# Substitutions in a minibinder against mycothiol acetyltransferase

The target is mycothiol acetyltransferase from Microbacterium.

Target sequence: MTLRTATPDDLPRIMDLERASFSTDAWSSAMMAAELASPHGRYVVDEEAGRLIGYGGVRVVQGATDADIQTIAIAADARGRGRGRLLFADLLRRAAERGAREVFLDVRADNPAASSLYISEGFVEIGRRARYYQPDDVDAIVMKLDLAGWAAARSEQVAPATNPAGWCG

Starting binder: MLKFKINKKIKTKEDLLKAAKKLIKMGKNEEELIEAGQILDKLFEIYSKNNKIDDKLAREIYREYKKKYGGYFR

A model of the two together, with the target as the first chain:
């Protein structure tokens, strides 16, 4: 159970999952290979017992402070175990390490499960692109996340802020 | 196979936008659109050596590229 940087050797297994996850709109192997090789991208795989159960990628142009989530997918039989949130958090941490302050994504208007996940992570809708996804002719919902706010919220959930008797003004 | 030469004299964000739009328009098939994306990555790398990136411009250029290729479906 390991989140790690994707390598070119991961491409066949990433493509197996891509085709299983996106029946009408899967990227080609050539497109995925180009994304893995992009100097602006950070791609991650989730490997469990030798099997790829997830992957995702984020782009931060060097010197920029906006990041874009490129893709994220979890194997159908691995969903519902918090793996998507862990993968997503890892992508956001990598974006922050690259200097990103805000993260953007596009999500299909007909995918409420994905939209709900992003809202639960603190994304807000900021716009819509008409008929962005083809050939299905589906709108894209544009969403944005403030990384500092996301990081602060996670720190409050993890770190107890107890110092009841040790501090006396 | 795209016949696009990167102009190392790209100095303004208007130069970058013009170059990027030309590049994206040139792609006629999947192979050429993949090449265009790789060249686009290189254009931003060259530009960022001497210029601060305009985040909104960068996002819109890459979205235009994605839209041309049929959009990324996530």
């Amino acid at each position: 159970m390991t989140l790690r940087t994707a390598t070119p050797d991961d491409l066949p297994r990433i493509m197996d999952l891509e085709r299983a996850s996106f029946s009408t709109d899967a990227w080609s192997s050539a497109m995925m290979a180009a994304e893995l090789a992009s100097p602006h991208g950070r791609y991650v795989v989730d490997e469990e017992a030798g099997r790829l159960i997830g992957y995702g990628g984020v782009r931060v142009v060097q010197g920029a402070t906006d990041a874009d989530i490129q893709t994220i997918a979890i194997a159908a039989d691995a969903r519902g175990r918090g793996r998507g949130r862990l993968l997503f958090a890892d992508l956001l941490r990598r974006a922050a390490e690259r200097g990103a302050r805000e993260v953007f994504l596009d999500v299909r208007a007909d995918n409420p499960a994905a939209s709900s996940l992003y809202i639960s992570e603190g994304f807000v809708e900021i716009g819509r692109r008409a008929r962005y996804y083809q050939p299905d002719d589906v709108d894209a919902i544009v969403m944005k996340l403030d990384l500092a706010g996301w990081a602060a919220a996670r720190s409050e959930q993890v770190a107890p802020a107890t110092n009841p008797a040790g501090w006396c003004g | 196979m795209l016949k696009f030469k990167i102009n190392k004299k790209i100095k303004t964000k208007e130069d970058l936008l013009k170059a990027a739009k030309k590049l994206i328009k040139m792609g006629k098939n999947e192979e050429e659109l993949i090449e265009a994306g790789q060249i686009l990555d290189k254009l931003f790398e060259i530009y960022s050596k001497n210029n601060k990136i305009d985040d909104k411009l960068a996002r819109e250029i890459y979205r235009e590229y994605k839209k041309k290729y049929g959009g990324y479906f996530r």

All structures and binding effects here, however plausible, are computed predictions rather than measurements.

## Candidate 1

Binder Asp41, in helix 2, hydrogen-bonds to the target's Ser38 and His40 and touches Pro39, while Tyr72, in the tail, rests on the target's Trp27 and Met31. What do D41G and Y72Q do together?

Prediction: The candidate greatly underperforms the starting design in silico. Gly41 only grazes His40, Gln72 makes just a backbone hydrogen bond to Trp27, and the binder shifts. Loosening two separate attachments probably explains the loss.

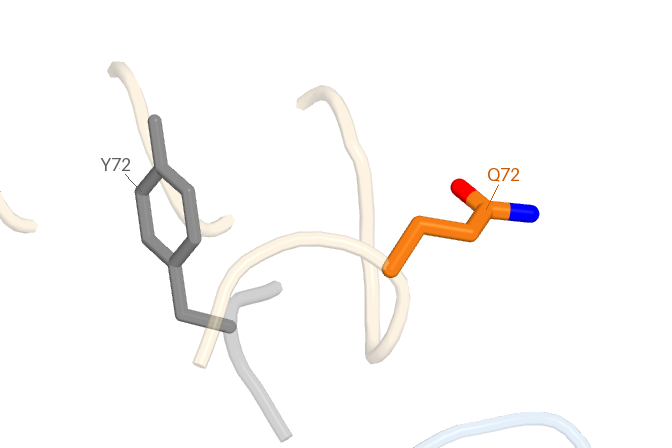
Y72Q, with the old side chain in gray overlaid on the new pose and the new one in orange; target residues, blue in these close-ups, are too distant to appear. Only one of the repeated predictions is pictured each time, with dashes for its possible hydrogen bonds; the text follows the consensus of the predictions, so the two can differ.

## Candidate 2

Tyr69, in binder helix 3, lies against the target's Met31. Does removing its hydroxyl with Y69F matter?

Prediction: Predicted binding is essentially unchanged, and the parent sequence stays. Phe69 still meets Met31, suggesting that the ring suffices for this nonpolar contact.

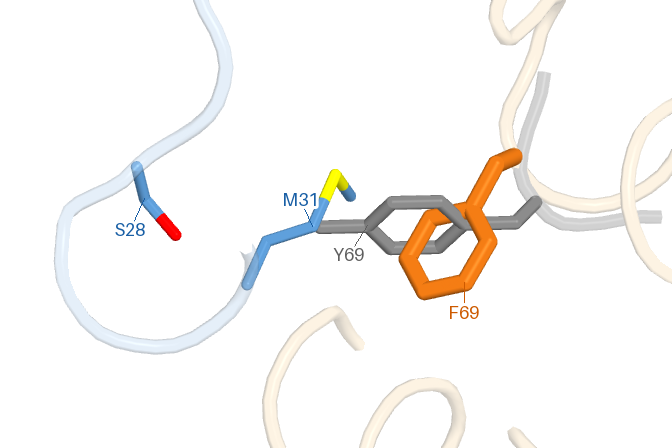
Y69F with target Ser28 and Met31.

## Candidate 3

Lys67, in binder helix 3, brushes the target's Tyr132, and Gly71 in the tail has no steady partner. How do K67E and G71A fare?

Prediction: This is expected to be a stronger binder, and it becomes the parent sequence. Glu67 lies against Tyr132 and forms a salt bridge with target Arg129, while Ala71 reaches target Gln134. Removing a positive charge near Arg129 may help, as may stiffening the tail.

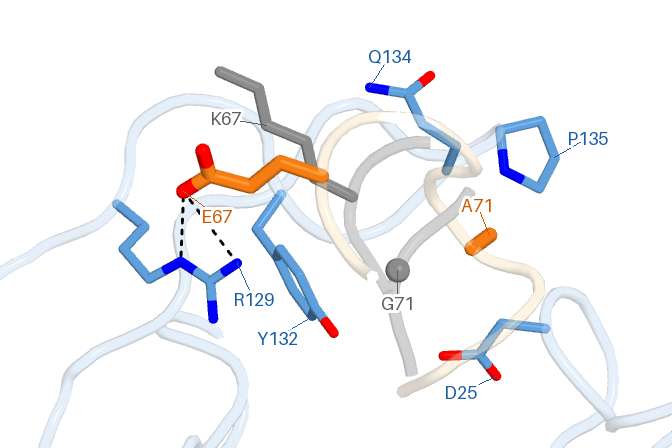
K67E and G71A with target Arg129, Tyr132 and Gln134.

## Candidate 4

Binder Ser48, in helix 2, skims the target's Gln62. Glu67 engages target Arg129 and Tyr132, and the Tyr72 backbone bonds to target Trp27. What follows from S48L, E67D and Y72I?

Prediction: The set is predicted to be deleterious and is dropped. Leu48 makes only glancing contact, and Ile72 keeps the backbone bond while adding target Met31. The shorter Asp67 holds the salt bridge but loses Tyr132, one possible cost among the three changes.

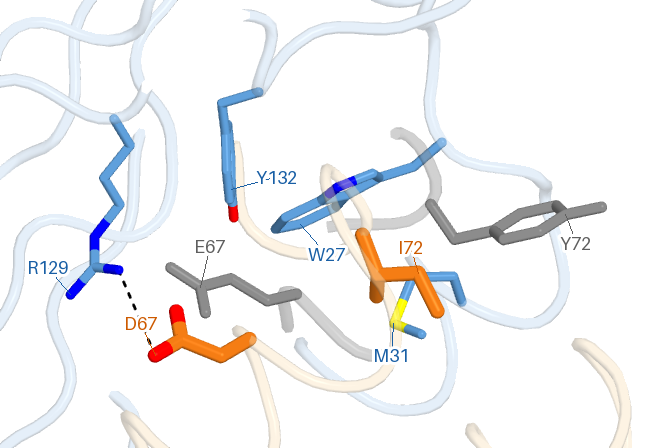
E67D and Y72I with target Trp27, Met31, Arg129 and Tyr132.

## Candidate 5

The binder's terminal Arg74 pairs with the target's Glu18, hydrogen-bonds to Thr71 and nestles among Phe22, Asp25, Trp27 and Tyr133. What is the effect of R74H?

Prediction: The candidate is less likely to bind, by the model. His74 hydrogen-bonds to Glu18 and Trp27, but the salt bridge and Tyr133 contact disappear. This acidic, aromatic site seems to prefer a long, positively charged side chain.

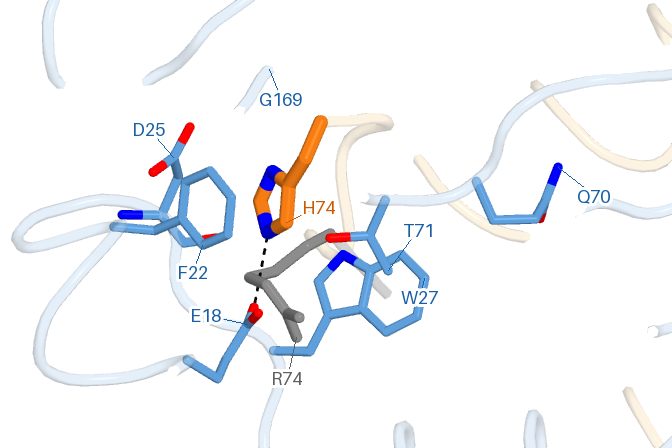
R74H with target Glu18, Phe22, Asp25, Trp27 and Thr71.

## Candidate 6

Glu30, in binder helix 2, hydrogen-bonds to the target's Ser28, and Tyr62, in helix 3, covers Arg59 and Val61 on a target strand. What happens with E30L and Y62Q?

Prediction: Predicted binding is sharply reduced. Leu30 cannot make the side-chain hydrogen bond, and Gln62 bonds to target Arg59 but leaves Val61. Losing the broad aromatic surface is a plausible cause, though Glu30 may also count.

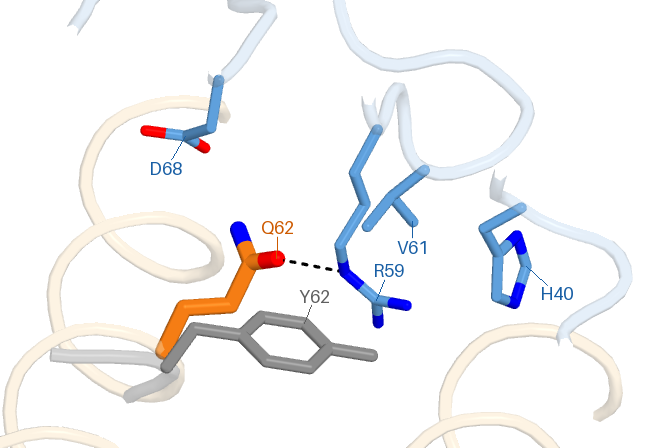
Y62Q with target His40, Arg59, Val61 and Asp68.

## Candidate 7

Binder Leu33, in helix 2, touches the target's Met31. Asp55, in helix 3, hydrogen-bonds to target Thr65 and Asp66, close to the latter's negative charge, and the Tyr72 backbone bonds to target Trp27. How do L33I, D55S and Y72R compare?

Prediction: The candidate outperforms the parent sequence in silico and replaces it. Ser55 keeps the bonds to Thr65 without the charge repulsion. Arg72 retains the Trp27 bond and adds one to the target's Tyr132 backbone, while Ile33 only brushes Met31. Charge relief and the extra tail contact are both credible explanations.

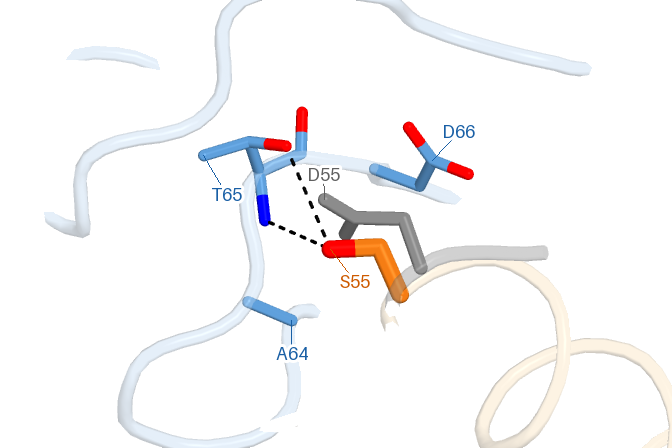
D55S with target Ala64, Thr65 and Asp66.

## Candidate 8

Binder Glu67 meets the target's Arg129 and Tyr132. Phe73, in the tail, rests on target Asp68 and Gln70, its backbone bonding to Tyr132 and Tyr133. What do E67S and F73Y do?

Prediction: The pair is predicted to be neutral and is not kept. Ser67 gives up the salt bridge, while Tyr73 bonds to the target's Ile69 backbone and touches Gln70, Thr71 and Asp106. Either the effects offset each other or the bridge contributes little.

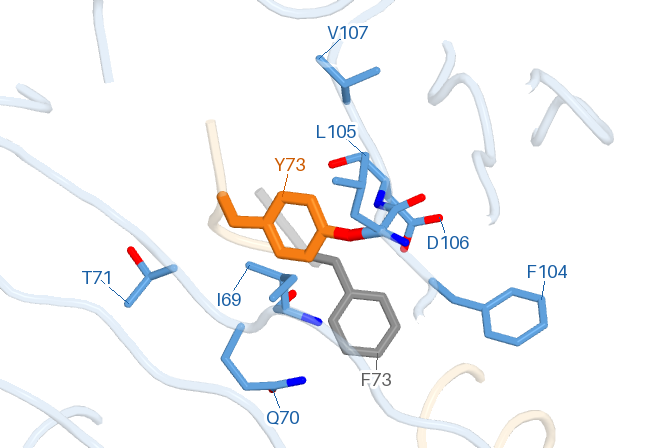
F73Y with target Ile69, Gln70, Thr71 and Asp106.

## Candidate 9

In the parent sequence, Glu30 bonds to the target's Ser28, Ile33 grazes target Met31, and Tyr62 lies on target Arg59 while bonding to Glu35. What comes of E30D, I33M and Y62R?

Prediction: A much weaker binder is expected. Asp30 loses Ser28, although Met33 fits more closely against Met31. Arg62 forms a salt bridge with Glu35 but puts positive charge beside target Arg59, which may outweigh that gain. Binder Ser55 also loses its bonds to target Thr65.

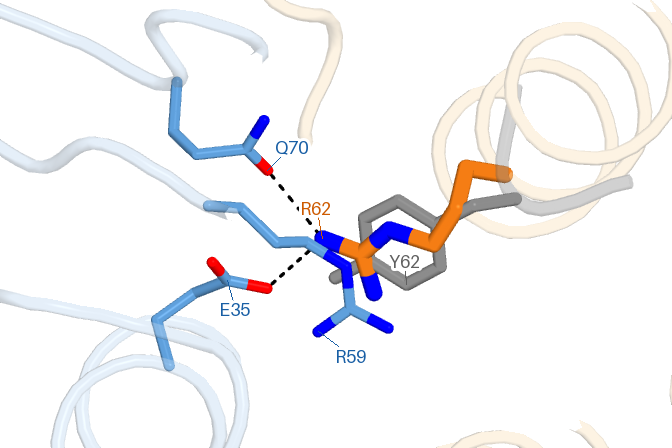
Y62R with target Glu35, Arg59 and Gln70.

## Candidate 10

Binder Glu30 bonds to the target's Ser28, Asp41 to target Ser38, His40 and Arg59, and Tyr62 to target Glu35. How does the design respond to E30V, D41T and Y62I?

Prediction: It underperforms badly in silico. Val30 touches target Ala30, Thr41 stays against Pro39 and His40, and Ile62 meets Arg59 and Val61. All the polar bonds of the old residues vanish, and packing alone apparently cannot replace them.

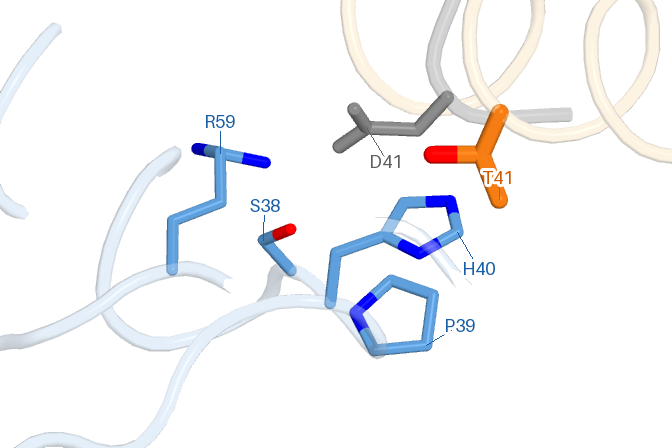
D41T with target Ser38, Pro39, His40 and Arg59.

## Candidate 11

The binder's Arg59, in helix 3, pairs with the target's Asp66 and lies across Asp68 and Phe104. Binder Glu45 and Tyr65 lightly touch target His40 and Met31, respectively. What is expected of E45A, R59F and Y65I?

Prediction: By the model, binding becomes far less likely. Phe59 keeps only Phe104, and neither Ala45 nor Ile65 has a steady partner. Removing a positive charge from an acidic patch probably contributes.

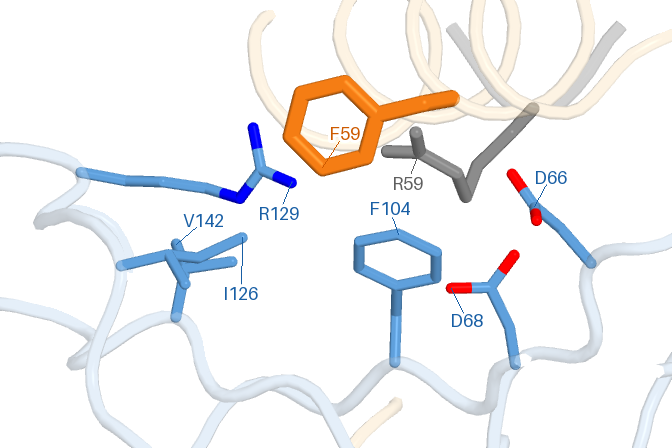
R59F with target Asp66, Asp68 and Phe104.

## Candidate 12

Binder Asp41 grips the target's Ser38 to His40 loop, and both it and Tyr62 contact target Arg59. What results from D41G with Y62L?

Prediction: These substitutions are predicted to be strongly deleterious. Gly41 scarcely reaches His40, and Leu62 touches only target Val61. Both release target Arg59, and glycine may also destabilize helix 2, but their shares of the loss cannot be separated.

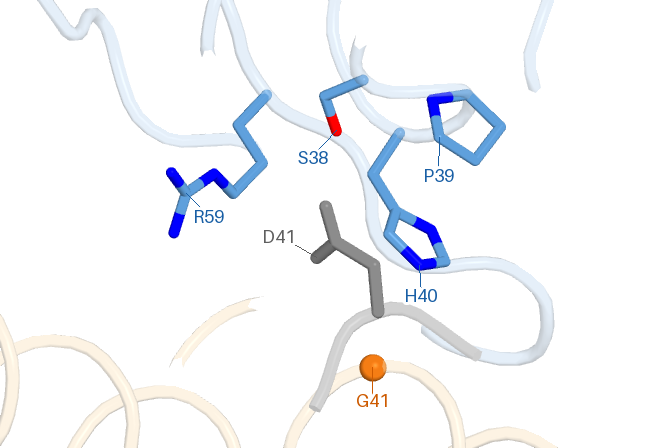
D41G with target Ser38, Pro39, His40 and Arg59.

## Candidate 13

Binder Phe44, in helix 2, and Ala58, in helix 3, both touch the target's Val61, while Lys56 skims target Asp66. What do F44Y, K56E and A58G change?

Prediction: The candidate performs about like the parent sequence in silico, and the parent stays. Tyr44 keeps Val61, adds target Ala64 and hydrogen-bonds to Asp66, whereas Glu56 and Gly58 make little or no contact. The binder shifts and its Asp41 loses the bonds to target Ser38 and His40, so gains and losses may cancel.

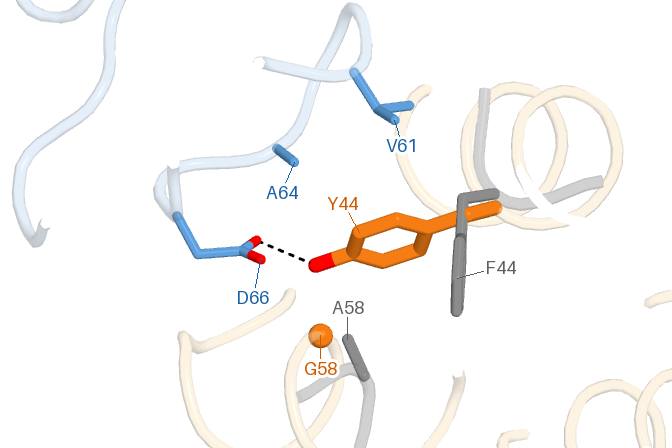
F44Y and A58G with target Val61, Ala64 and Asp66.

## Candidate 14

In the binder's tail, Ala71 now sits against the target's Met31. Does adding a hydroxyl with A71S make a difference?

Prediction: The substitution is predicted to be neutral and is set aside. Ser71 instead touches target Tyr132 and bonds to the Gln134 backbone. The tail seems able to accommodate either small residue.

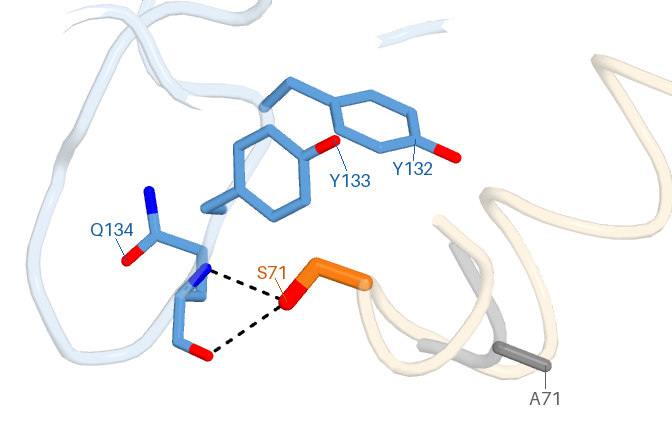
A71S with target Tyr132, Tyr133 and Gln134.

## Candidate 15

Binder Phe73 touches the target's Asp68 and Gln70, with backbone bonds to Tyr132 and Tyr133. What does F73L do?

Prediction: Predicted binding is about the same, so Phe73 stays. Leu73 keeps the Gln70 contact and the Tyr133 bond, suggesting that the aromatic ring is dispensable.

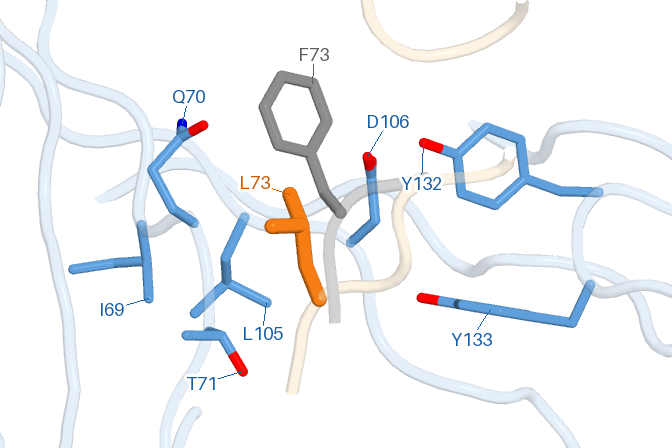
F73L with target Gln70, Tyr132 and Tyr133.

## Candidate 16

The binder's Arg59 spans the target's Asp66, Asp68 and Phe104. How does R59V fare alone?

Prediction: The candidate is expected to be a weaker binder. The short, uncharged Val59 hardly reaches the aspartates and loses Phe104. Binder Lys56 picks up salt bridges to target Asp66 and Glu102, but these apparently do not make up for arginine's reach and charge.

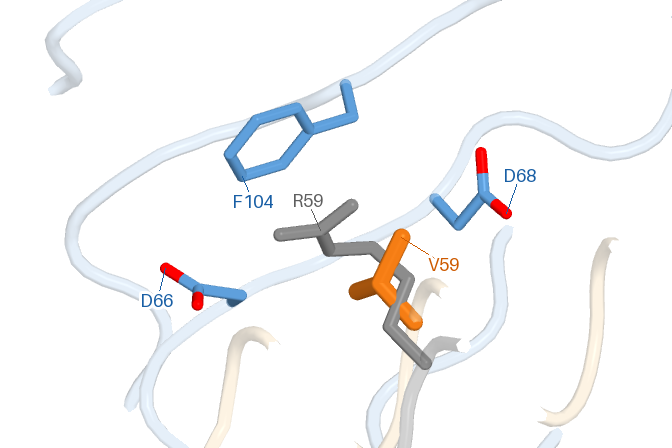
R59V with target Asp66, Asp68 and Phe104.

## Candidate 17

Along binder helix 3, Ser55 bonds to the target's Thr65, Arg59 pairs with target Asp66, and Glu67 pairs with target Arg129. What is the effect of S55F, R59H and E67W?

Prediction: Predicted binding is greatly reduced. Phe55 merely grazes target Ala64, His59 bonds to target Asp68 and touches Phe104, and Trp67 lies against Arg129 and Tyr132. The rings probably fail to compensate for the lost salt bridges and Thr65 bonds.

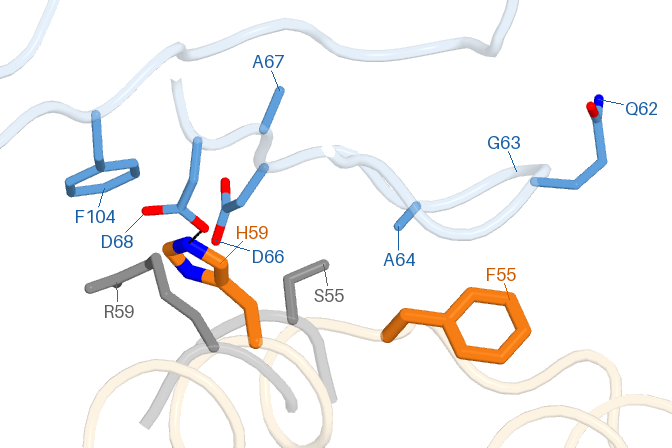
S55F and R59H with target Ala64, Asp66, Asp68 and Phe104.

## Candidate 18

Binder Phe73 sets its ring against the target's Asp68 and Gln70 and its backbone against Tyr132 and Tyr133. What happens with F73P?

Prediction: The substitution is predicted to be beneficial and is kept. Pro73 makes the same contacts as leucine, with Gln70 and Tyr133, so these do not explain the gain. Proline may hold the tail in a suitable shape. Nearby, binder Lys66 gains contact with target Glu35, and Glu67 hydrogen-bonds to target Tyr132.

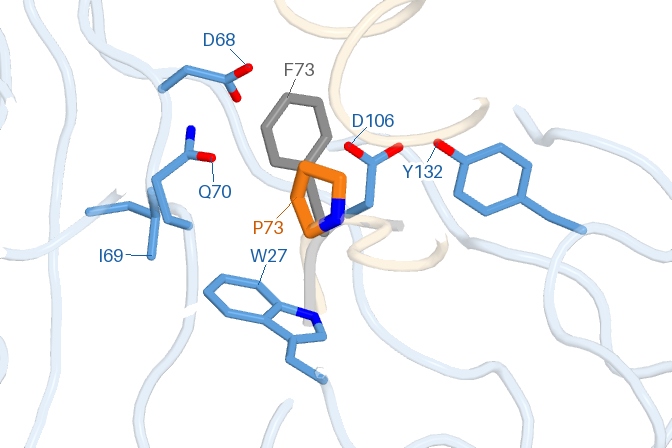
F73P with target Asp68, Gln70 and Tyr132.

## The resulting design

Candidate 18 is the best overall, carrying L33I, D55S, K67E, G71A, Y72R and F73P. It far outperforms the starting design in silico, and its interface is modelled with confidence.

Final binder: MLKFKINKKIKTKEDLLKAAKKLIKMGKNEEEIIEAGQILDKLFEIYSKNNKIDSKLAREIYREYKEKYGARPR

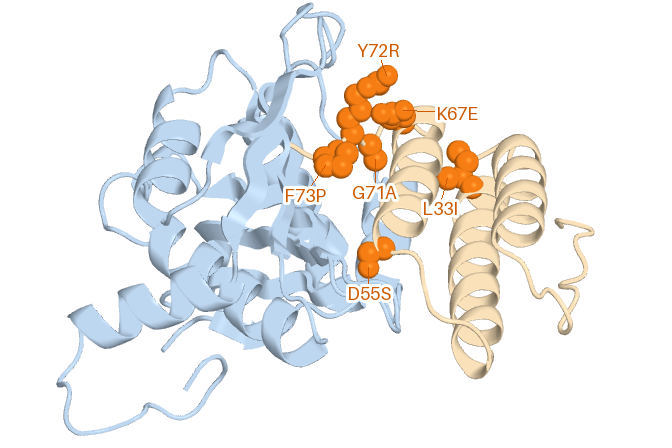
The whole complex, with the target pale blue, the binder pale orange and side chains that differ from the start as orange spheres.

## What this target wants

The predictions favor long, positive side chains at binder positions 59 and 74, facing the target's Asp66 and Glu18 with aromatic surfaces alongside. Single substitutions support both. Binder Arg63 and Lys66 also pair with target acids, although Arg63 is never varied and neither is Lys66.

Keeping binder Asp41 against the target's Ser38 to His40 loop and Tyr62 over the target's Arg59 is also favored, as is keeping Glu30. Every candidate that replaces any of them has much lower predicted binding, though always with other substitutions present.

The favored combinations put a small, uncharged hydrogen-bonding residue at binder position 55, by target Thr65, and glutamate at 67, by target Tyr132, where a salt bridge seems optional. In the tail, the model favors a small residue at 71, arginine at 72 and, on direct evidence, proline at 73. Either tyrosine or phenylalanine serves at 69 against target Met31.

The predictions argue against placing like charges near the target's Asp66 or Arg59, and against trading the binder's polar anchors for glycine or purely hydrophobic side chains.